# Nanobody designs against a bacterial DUF3168 domain-containing protein

Target sequence: MLNELRDSITSDLTTAGIKALGYIGEVITPPCALVVPSEPYLKRPDATERIPFRKVKANVDVLLLVPREGGEKAAAALIDDLIEDAYRALNQNHDIKAASRPGVVTVSGSKYVGSVLSIEALAEEP

Starting nanobody, numbered sequentially along the chain: EVQLVESGGGVVQPGGSLRLSCVASRIDISNKLMAWYRQTPGNQRDWLATIASFNIQIYADSVKGRFTVSRDNAKNTVYLQMNSLRPEDTALYYCRDEDDDYWGQGTLVTVSS

In silico complex, binder last:
């Protein structure tokens, strides 16, 4: 269920040619996308939401990373391209709520230029 | 109604520190991209930092190393720790829910001798 959701997001990214990692703590080789659970990971729809029977809402962040080397202009172009590619790849099957402004992010002690796509998706009720 | 309320602004000397808070009500910000901005009179708002799930933090180059964004989901609150403050950091500081496009009313920070 949730594993299948993460696999779906990962598959959409890799089909679009984007290296996708399922968990923080894997070896990071930018450019790449990290698929990370958000809070709350599962949420019941409220009474006003139109969601298919026996589904709940799941919240997932996709952290996009590019290298910092090459200077600010090169990193800005790389992250902009990656945001557009990831948005296009994910928007067909998932509800992208927002994309953060790109900036400096630290993962496992290393610094990158990154952006987060905030995603809401449907998952089977447990 | 949804509200984001910033606090913790004030007057501080150069080199000083302040911790800003943004408390959300009538909206759960746990899964939101939350950001801090600042604005001086006559200028556009400048983005400073964003925090996503599980303490993923993204910073503008201009404030990296001096500012730290953090979140306490139990208190529905986002923080901005500002260190090594300079006169050019004088501004009105806002928090924003990027997912839903809600803004706070801002808290004033003045850095002067």
């Amino acid at each position: 269920m949730l594993n299948e959701l993460r696999d779906s997001i990962t598959s959409d990214l890799t089909t679009a040619g984007i290296k996708a990692l399922g968990y923080i703590g894997e070896v990071i080789t930018p450019p790449c996308a990290l698929v990370v659970p958000s809070e709350p990971y599962l949420k019941r729809p409220d009474a006003t939401e139109r969601i298919p029977f026996r589904k709940v809402k799941a919240n997932v962040d996709v952290l996009l990373l590019v290298p910092r080397e090459g200077g600010e202009k090169a990193a800005a172009a790389l992250i902009d391209d990656l945001i557009e590619d990831a948005y296009r790849a994910l928007n067909q099957n998932h509800d992208i709520k927002a994309a953060s402004r790109p900036g400096v992010v630290t993962v496992s002690g290393s610094k990158y230029v990154g952006s987060v796509l905030s995603i809401e998706a449907l998952a089977e009720e447990p | 109604e949804v509200q984001l309320v910033e606090s913790g602004g004030g007057v501080v000397q150069p080199g000083g520190s302040l911790r800003l808070s943004c408390v959300a009500s009538r909206i759960d910000i746990s899964n939101k991209l939350m950001a801090w901005y600042r604005q001086t009179p006559g200028n556009q708002r400048d983005w400073l930092a964003t925090i996503a799930s599980f303490n993923i933090q993204i910073y503008a180059d201009s404030v990296k190393g001096r500012f730290t964004v953090s979140r306490d989901n139990a208190k529905n609150t986002v923080y901005l720790q500002m260190n090594s403050l300079r006169p050019e950091d004088t501004a009105l500081y806002y928090c924003r829910d990027e997912d839903d496009d809600y803004w706070g009313q801002g808290t004033l920070v003045t850095v002067s001798s």

All structures and binding changes here come from computational predictions of the interface, not from measurement.

## Design 1: tryptophan in place of Asn31

Is this CDR1 replacement harmful or helpful?

Prediction: Very harmful, apparently. The binder's Asn31 makes a backbone hydrogen bond with target Glu39, touches Pro40 and hydrogen-bonds to Asn59. With tryptophan, no reliable complex emerges, suggesting that this parent sequence does not readily accommodate the change.

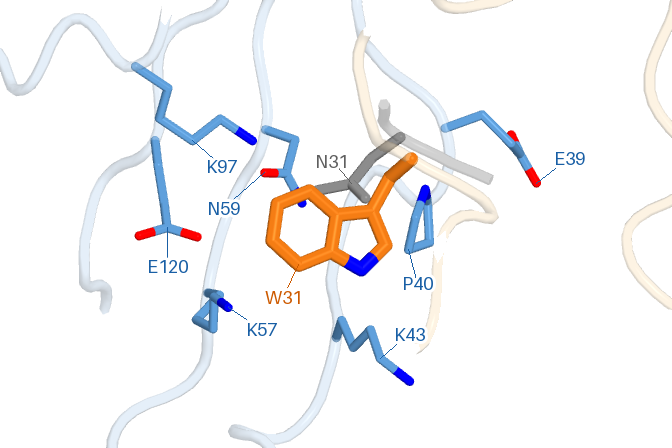
Tryptophan (orange) replaces Asn31 (gray), with target residues including Glu39, Pro40 and Asn59 in blue. Each close-up shows one of several predicted models, with close polar atoms joined by dashes; the description keeps to bonds found in a majority of the models.

## Design 2: leucine in place of Ile29, tryptophan in place of Asn31, leucine in place of Glu98

Is binding gained or reduced with these replacements?

Prediction: Sharply reduced. In the parent sequence, Ile29 has no steady target contact, and Glu98 in CDR3 only grazes target Ala98. The binding mode is again uncertain, so the leucines do not rescue tryptophan here.

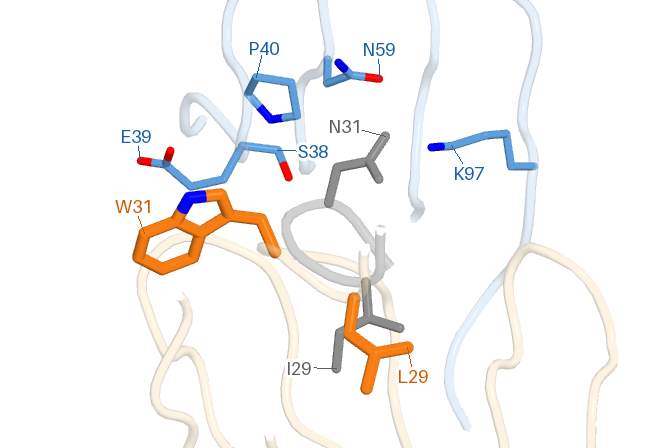
Trp31 and Leu29 are overlaid on the parent's pose, with target Ser38, Glu39, Pro40 and Asn59.

## Design 3: asparagine in place of Leu33

Does this CDR1 replacement leave binding unchanged?

Prediction: No, binding drops steeply. The binder's Leu33 rests against target Ala98, Ala99, Ser100, Val116 and Ser118. Asparagine yields no dependable pose, plausibly because its amide is costly to bury on this partly nonpolar patch.

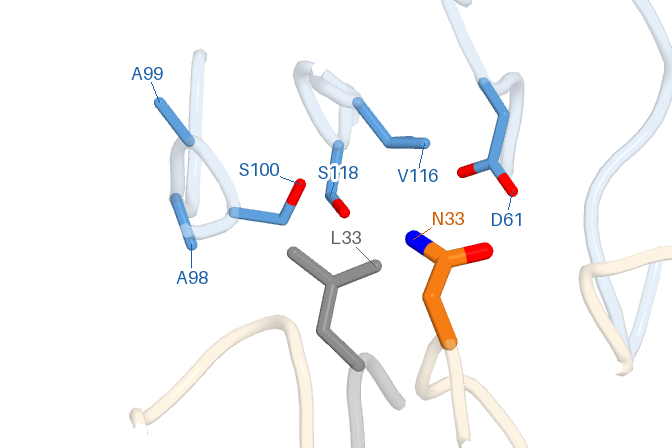
Asparagine replaces Leu33 beside target Ala98, Ala99 and Val116.

## Design 4: isoleucine in place of Tyr59

Is this CDR2 replacement harmful or helpful?

Prediction: Very harmful, apparently. The binder's Tyr59 pairs backbone to backbone with target Val104, and with isoleucine the complex becomes uncertain. That bond needs no particular side chain, so the ring may help position the backbone.

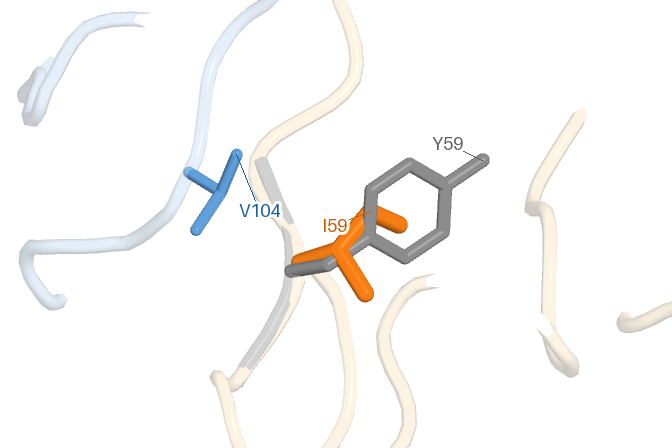
Isoleucine replaces Tyr59 near target Val104.

## Design 5: isoleucine in place of Leu33

Is binding gained or reduced with this isomer?

Prediction: Greatly reduced, with no reliable pose. Isoleucine is as nonpolar as leucine but branches closer to the backbone. The target patch around Ala99 and Val116 therefore seems to select for shape as well.

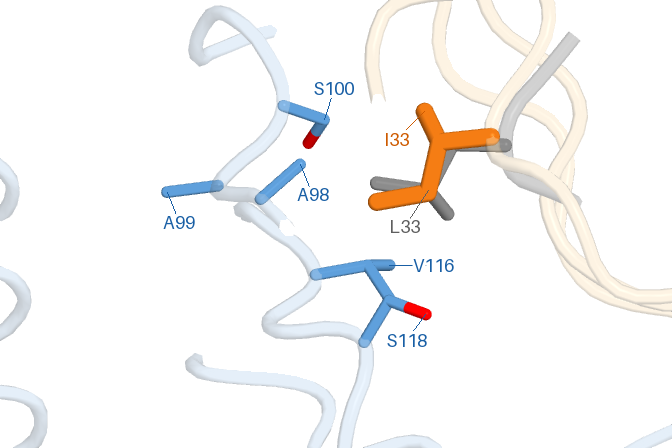
Isoleucine replaces Leu33 beside target Ala99, Ser100 and Val116.

## Design 6: aspartate in place of Asn31, lysine in place of Ser53, leucine in place of Ile56

Do these replacements leave binding unchanged?

Prediction: No, binding falls sharply, and the pose is uncertain. In CDR2, the parent's Ser53 hydrogen-bonds to target Asp61 and the Pro37 backbone, while Ile56 contacts target Leu63. Lysine may crowd the serine's site, and aspartate may repel target Glu39, but neither effect is isolated.

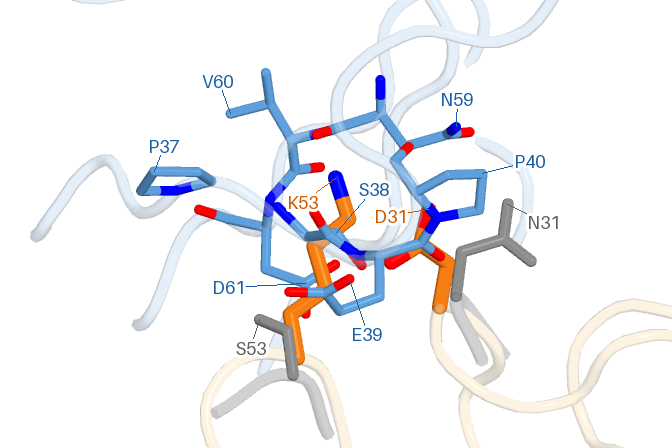
Asp31 and Lys53 are overlaid on the parent's pose, with target Pro37, Glu39 and Asp61.

## Design 7: isoleucine in place of Glu98

Is this CDR3 replacement harmful or helpful?

Prediction: Very harmful, apparently. The binder's Glu98 merely brushes target Ala98, yet isoleucine leaves no credible complex. The contacts do not explain the loss.

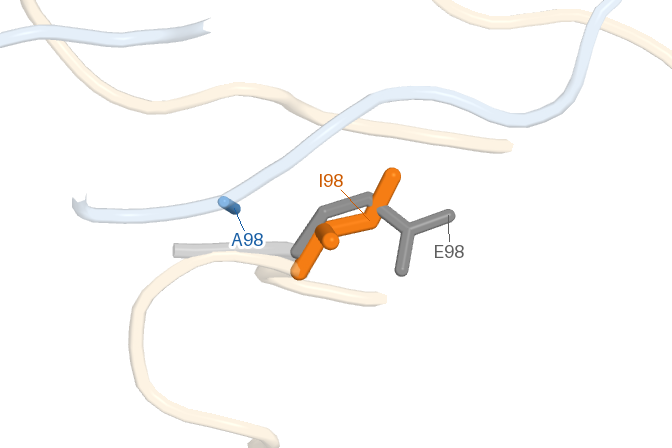
Isoleucine replaces Glu98 near target Ala98.

## Design 8: tyrosine in place of Asp99

Is binding gained or reduced with this CDR3 replacement?

Prediction: Reduced. The binder's Asp99 forms a salt bridge with target Lys97 and a hydrogen bond with Ser118. Tyrosine touches both but keeps neither bond, which probably contributes to the loss. The binder's Ser53 also trades its hydrogen bond to target Pro37 for one to Ser38.

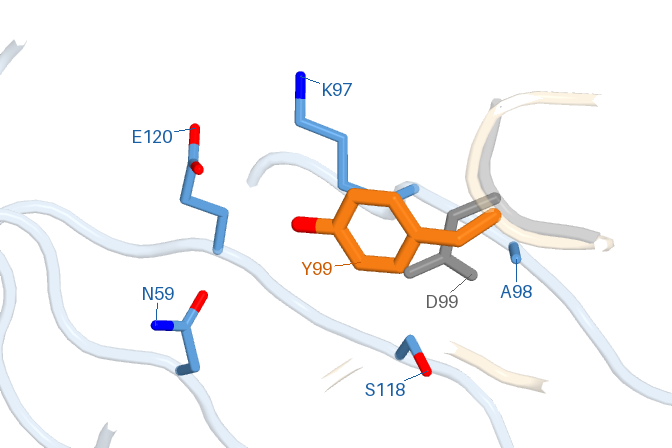
Tyrosine replaces Asp99 beside target Lys97 and Ser118.

## Design 9: glycine in place of Phe54, leucine in place of Glu98, histidine in place of Asp99

Do these replacements leave binding unchanged?

Prediction: No, binding goes up. Gly54 gives up the phenylalanine's contacts with target Val36 and Pro37, and Leu98 still only grazes target Ala98. His99 loses the salt bridge but lies against target Lys97 and Ala98 and, unlike tyrosine, keeps the Ser118 hydrogen bond. The binder's Lys32 also no longer sits near the like charge of Lys97. No single replacement can take the credit, and together they form the new parent sequence.

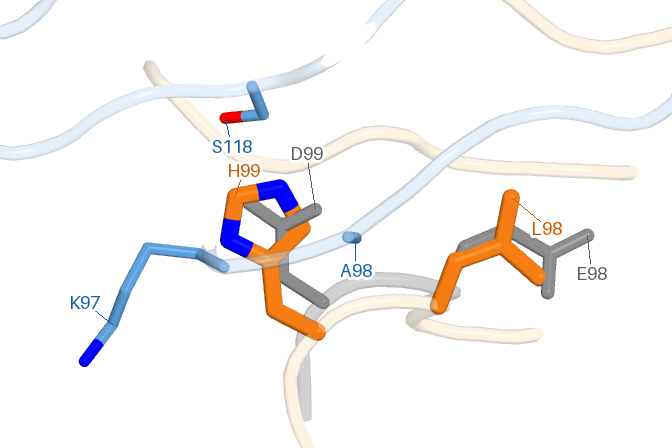
His99 and Leu98 are shown with target Lys97, Ala98 and Ser118.

## Design 10: glutamate in place of Ile58

Is this CDR2 replacement harmful or helpful?

Prediction: Very harmful, apparently. The binder's Ile58 nestles against target Gly103, Ser115 and Val116. Glutamate gives no trustworthy pose, probably because it exchanges nonpolar packing for an unpartnered charge.

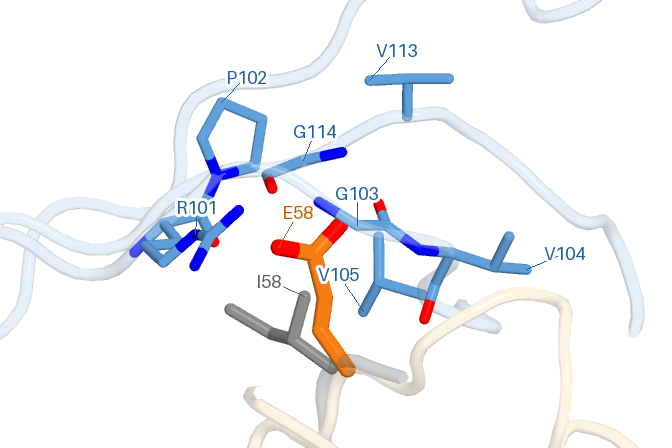
Glu58 is overlaid on the parent's pose, with target Gly103, Val104 and Val105.

## Design 11: valine in place of Asn31, asparagine in place of Ala52, lysine in place of Leu98

Is binding gained or reduced with these replacements?

Prediction: Sharply reduced, with an uncertain pose. Valine cannot make the asparagine's side-chain hydrogen bond to target Asn59, and Asn52 puts polar bulk where alanine meets target Val116. Either could matter, as could the added lysine.

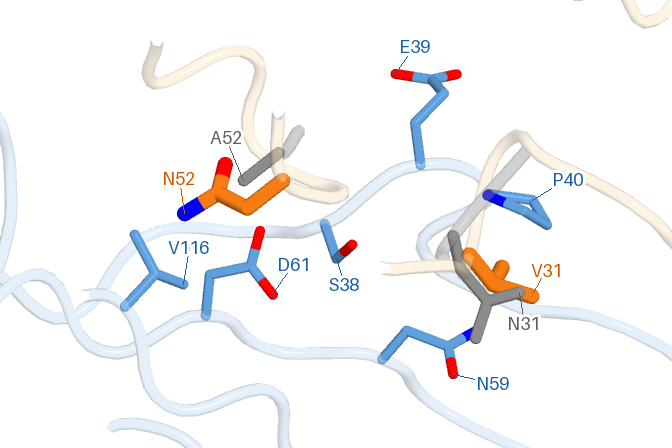
Val31 and Asn52 are overlaid on the parent's pose, with target Asn59 and Val116.

## Design 12: phenylalanine in place of Tyr59

Does removing this hydroxyl leave binding unchanged?

Prediction: Yes, essentially unchanged. Phe59 preserves the backbone bond to target Val104, and the binder's Asp28 gains packing against target Lys43. Given the isoleucine result, the ring seems to matter more than the hydroxyl. The parent sequence keeps tyrosine.

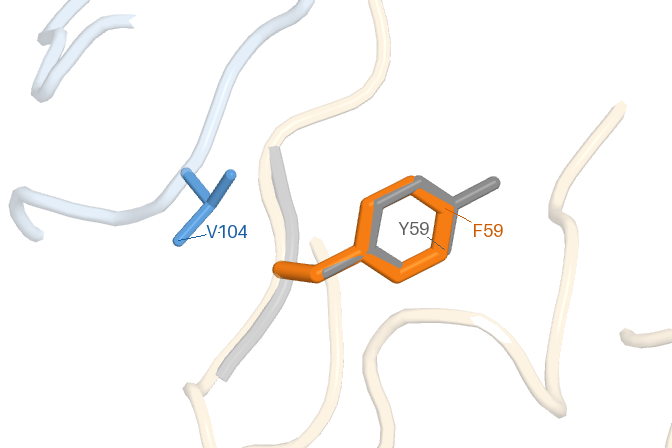
Phenylalanine replaces Tyr59 near target Val104.

## Design 13: lysine in place of Gln57, glutamate in place of Leu98, lysine in place of His99

Are these replacements harmful or helpful?

Prediction: Very harmful, apparently. Lys57, like glutamine, skims target Val104 and Val105, while Glu98 makes no steady contact. Lys99 loses the histidine's packing and Ser118 bond, perhaps repelled by target Lys97. The binder's Asn31 and Leu33 also lose hold of target Asn59 and Ser118, respectively, though the blame cannot be apportioned.

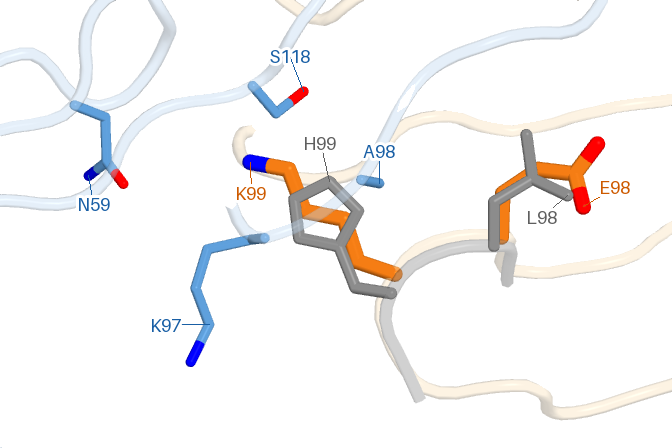
Lys99 and Glu98 are shown with target Lys97, Ala98 and Ser118.

## Design 14: isoleucine in place of Asp28, aspartate in place of Ser30, phenylalanine in place of Ser53

Is binding gained or reduced with these replacements?

Prediction: Greatly reduced. Ile28 forfeits a salt bridge with target Lys43, and Asp30 brushes the similarly charged target Glu39. Phe53 contacts target Val36, Asp61 and Leu63 but loses the serine's hydrogen bonds, while the binder's Asn31 loses its bonds to target Glu39 and Asn59. The new contacts seem poor compensation for this polar network.

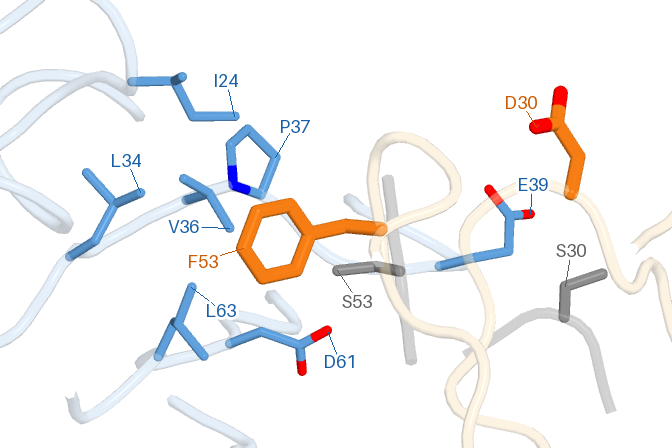
Phe53 and Asp30 are shown with target Val36, Glu39, Asp61 and Leu63.

## Design 15: valine in place of Thr50, aspartate in place of Ala52, aspartate in place of Ser53

Do these CDR2 replacements leave binding unchanged?

Prediction: No, binding drops steeply, with no reliable pose. The parent's Thr50 hardly reaches target Ser100. The aspartates are likelier culprits, bringing negative charge to sites facing the target's nonpolar Val116 and acidic Asp61.

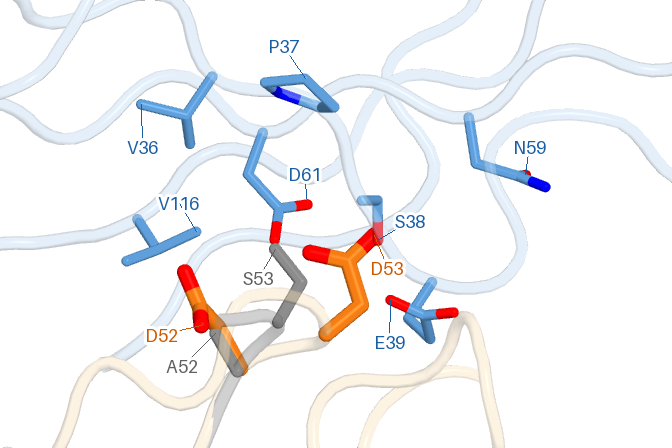
Asp53 and Asp52 are overlaid on the parent's pose, with target Asp61 and Val116.

## Design 16: leucine in place of Ile29

Is this CDR1 replacement harmful or helpful?

Prediction: Helpful, apparently. Neither side chain steadily touches the target, so leucine may act by reshaping the loop. Nearby, the binder's Asn31 gains hydrogen bonds to target Ser38 and the Glu39 backbone, and Asp28 settles against target Lys43. Leu29 joins the parent sequence.

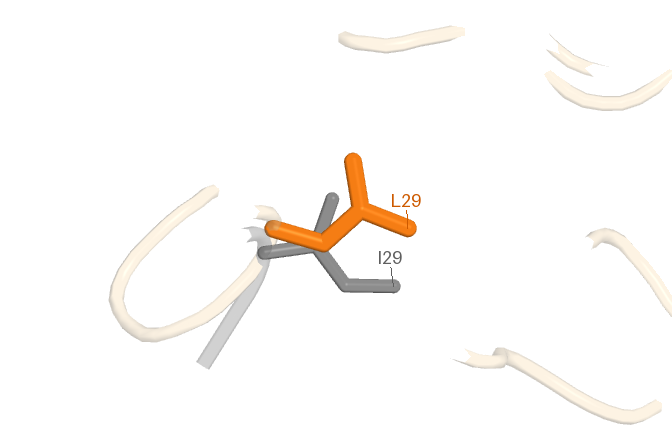
Leucine replaces Ile29, with no target residue close enough to draw.

## Design 17: tryptophan in place of Asn31

Is binding gained or reduced with tryptophan in the current parent sequence?

Prediction: Gained. Trp31 gives up the asparagine's hydrogen bonds to target Ser38, Glu39 and Asn59 but keeps one to the Pro40 backbone. Its broad ring system contacts target Pro40, Leu42, Lys43, Lys57, Ala58, Asn59 and Glu120, which likely repays the loss. The binder's Ile58 also reaches target Val105.

Trp31 joins the parent sequence. This design differs from design 2 only by Gly54 and His99, so tryptophan's predicted benefit seems to depend on one or both.

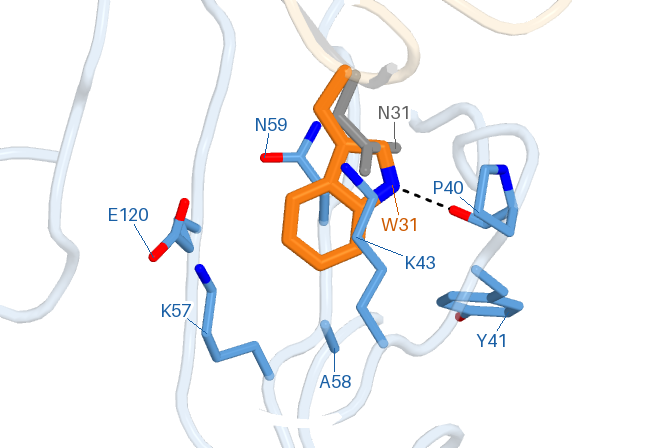
Tryptophan replaces Asn31 among target Pro40, Lys43, Lys57, Asn59 and Glu120.

## Design 18: asparagine in place of Ile58

Does this CDR2 replacement leave binding unchanged?

Prediction: No, binding falls sharply. The binder's Ile58 now lies against target Gly103, Val105, Ser115 and Val116, and asparagine leaves the pose uncertain. Since glutamate does likewise, this patch appears to reject polar groups whether charged or neutral.

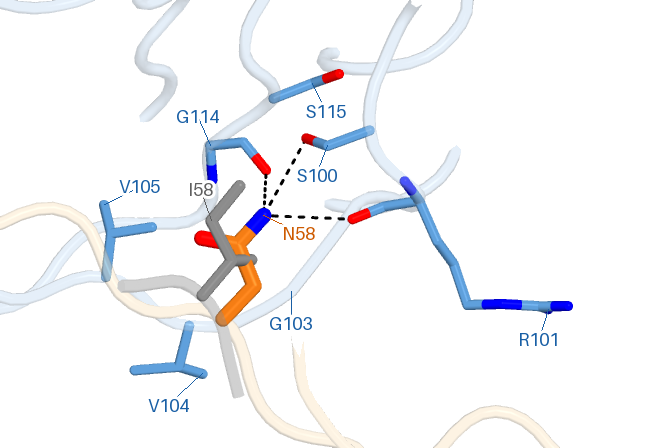
Asparagine replaces Ile58 near target Gly103, Val105 and Ser115.

## What the target wants from a binder

Design 17 is the best overall, carrying Leu29, Trp31, Gly54, Leu98 and His99. It is predicted to bind far better than the starting nanobody, with a confidently modelled interface.

Final sequence: EVQLVESGGGVVQPGGSLRLSCVASRIDLSWKLMAWYRQTPGNQRDWLATIASGNIQIYADSVKGRFTVSRDNAKNTVYLQMNSLRPEDTALYYCRDLHDDYWGQGTLVTVSS

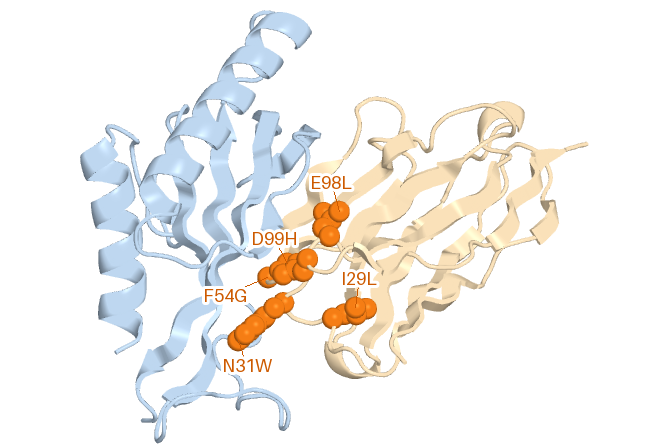
The final complex shows the target in pale blue, the binder in pale orange and the replaced side chains as orange spheres.

The predictions favor a nonpolar center on the target's strands around Val116, supplied by the binder's Leu33, Ile58 and small Ala52. Beside it, they favor an aromatic residue at binder position 59, whose backbone pairs with target Val104. The framework's Trp47, never varied, covers target Arg101 to Gly103.

Around that center, the favored binder has Ser53 bonding to target Ser38 and Asp61, His99 bonding to target Ser118, and Asp28 pairing with target Lys43, although these choices rest on combined replacements. Leu29 helps indirectly, and Trp31 fills the surface between target Pro40 and Lys57, but is favored only in the sequence that also has Gly54 and His99.

The predictions argue against polar side chains at binder positions 33 and 58, isoleucine at 33, 59 or 98, and tyrosine at 99. More tentatively, they disfavor bulk or charge at 52 and 53, and lysine facing target Lys97.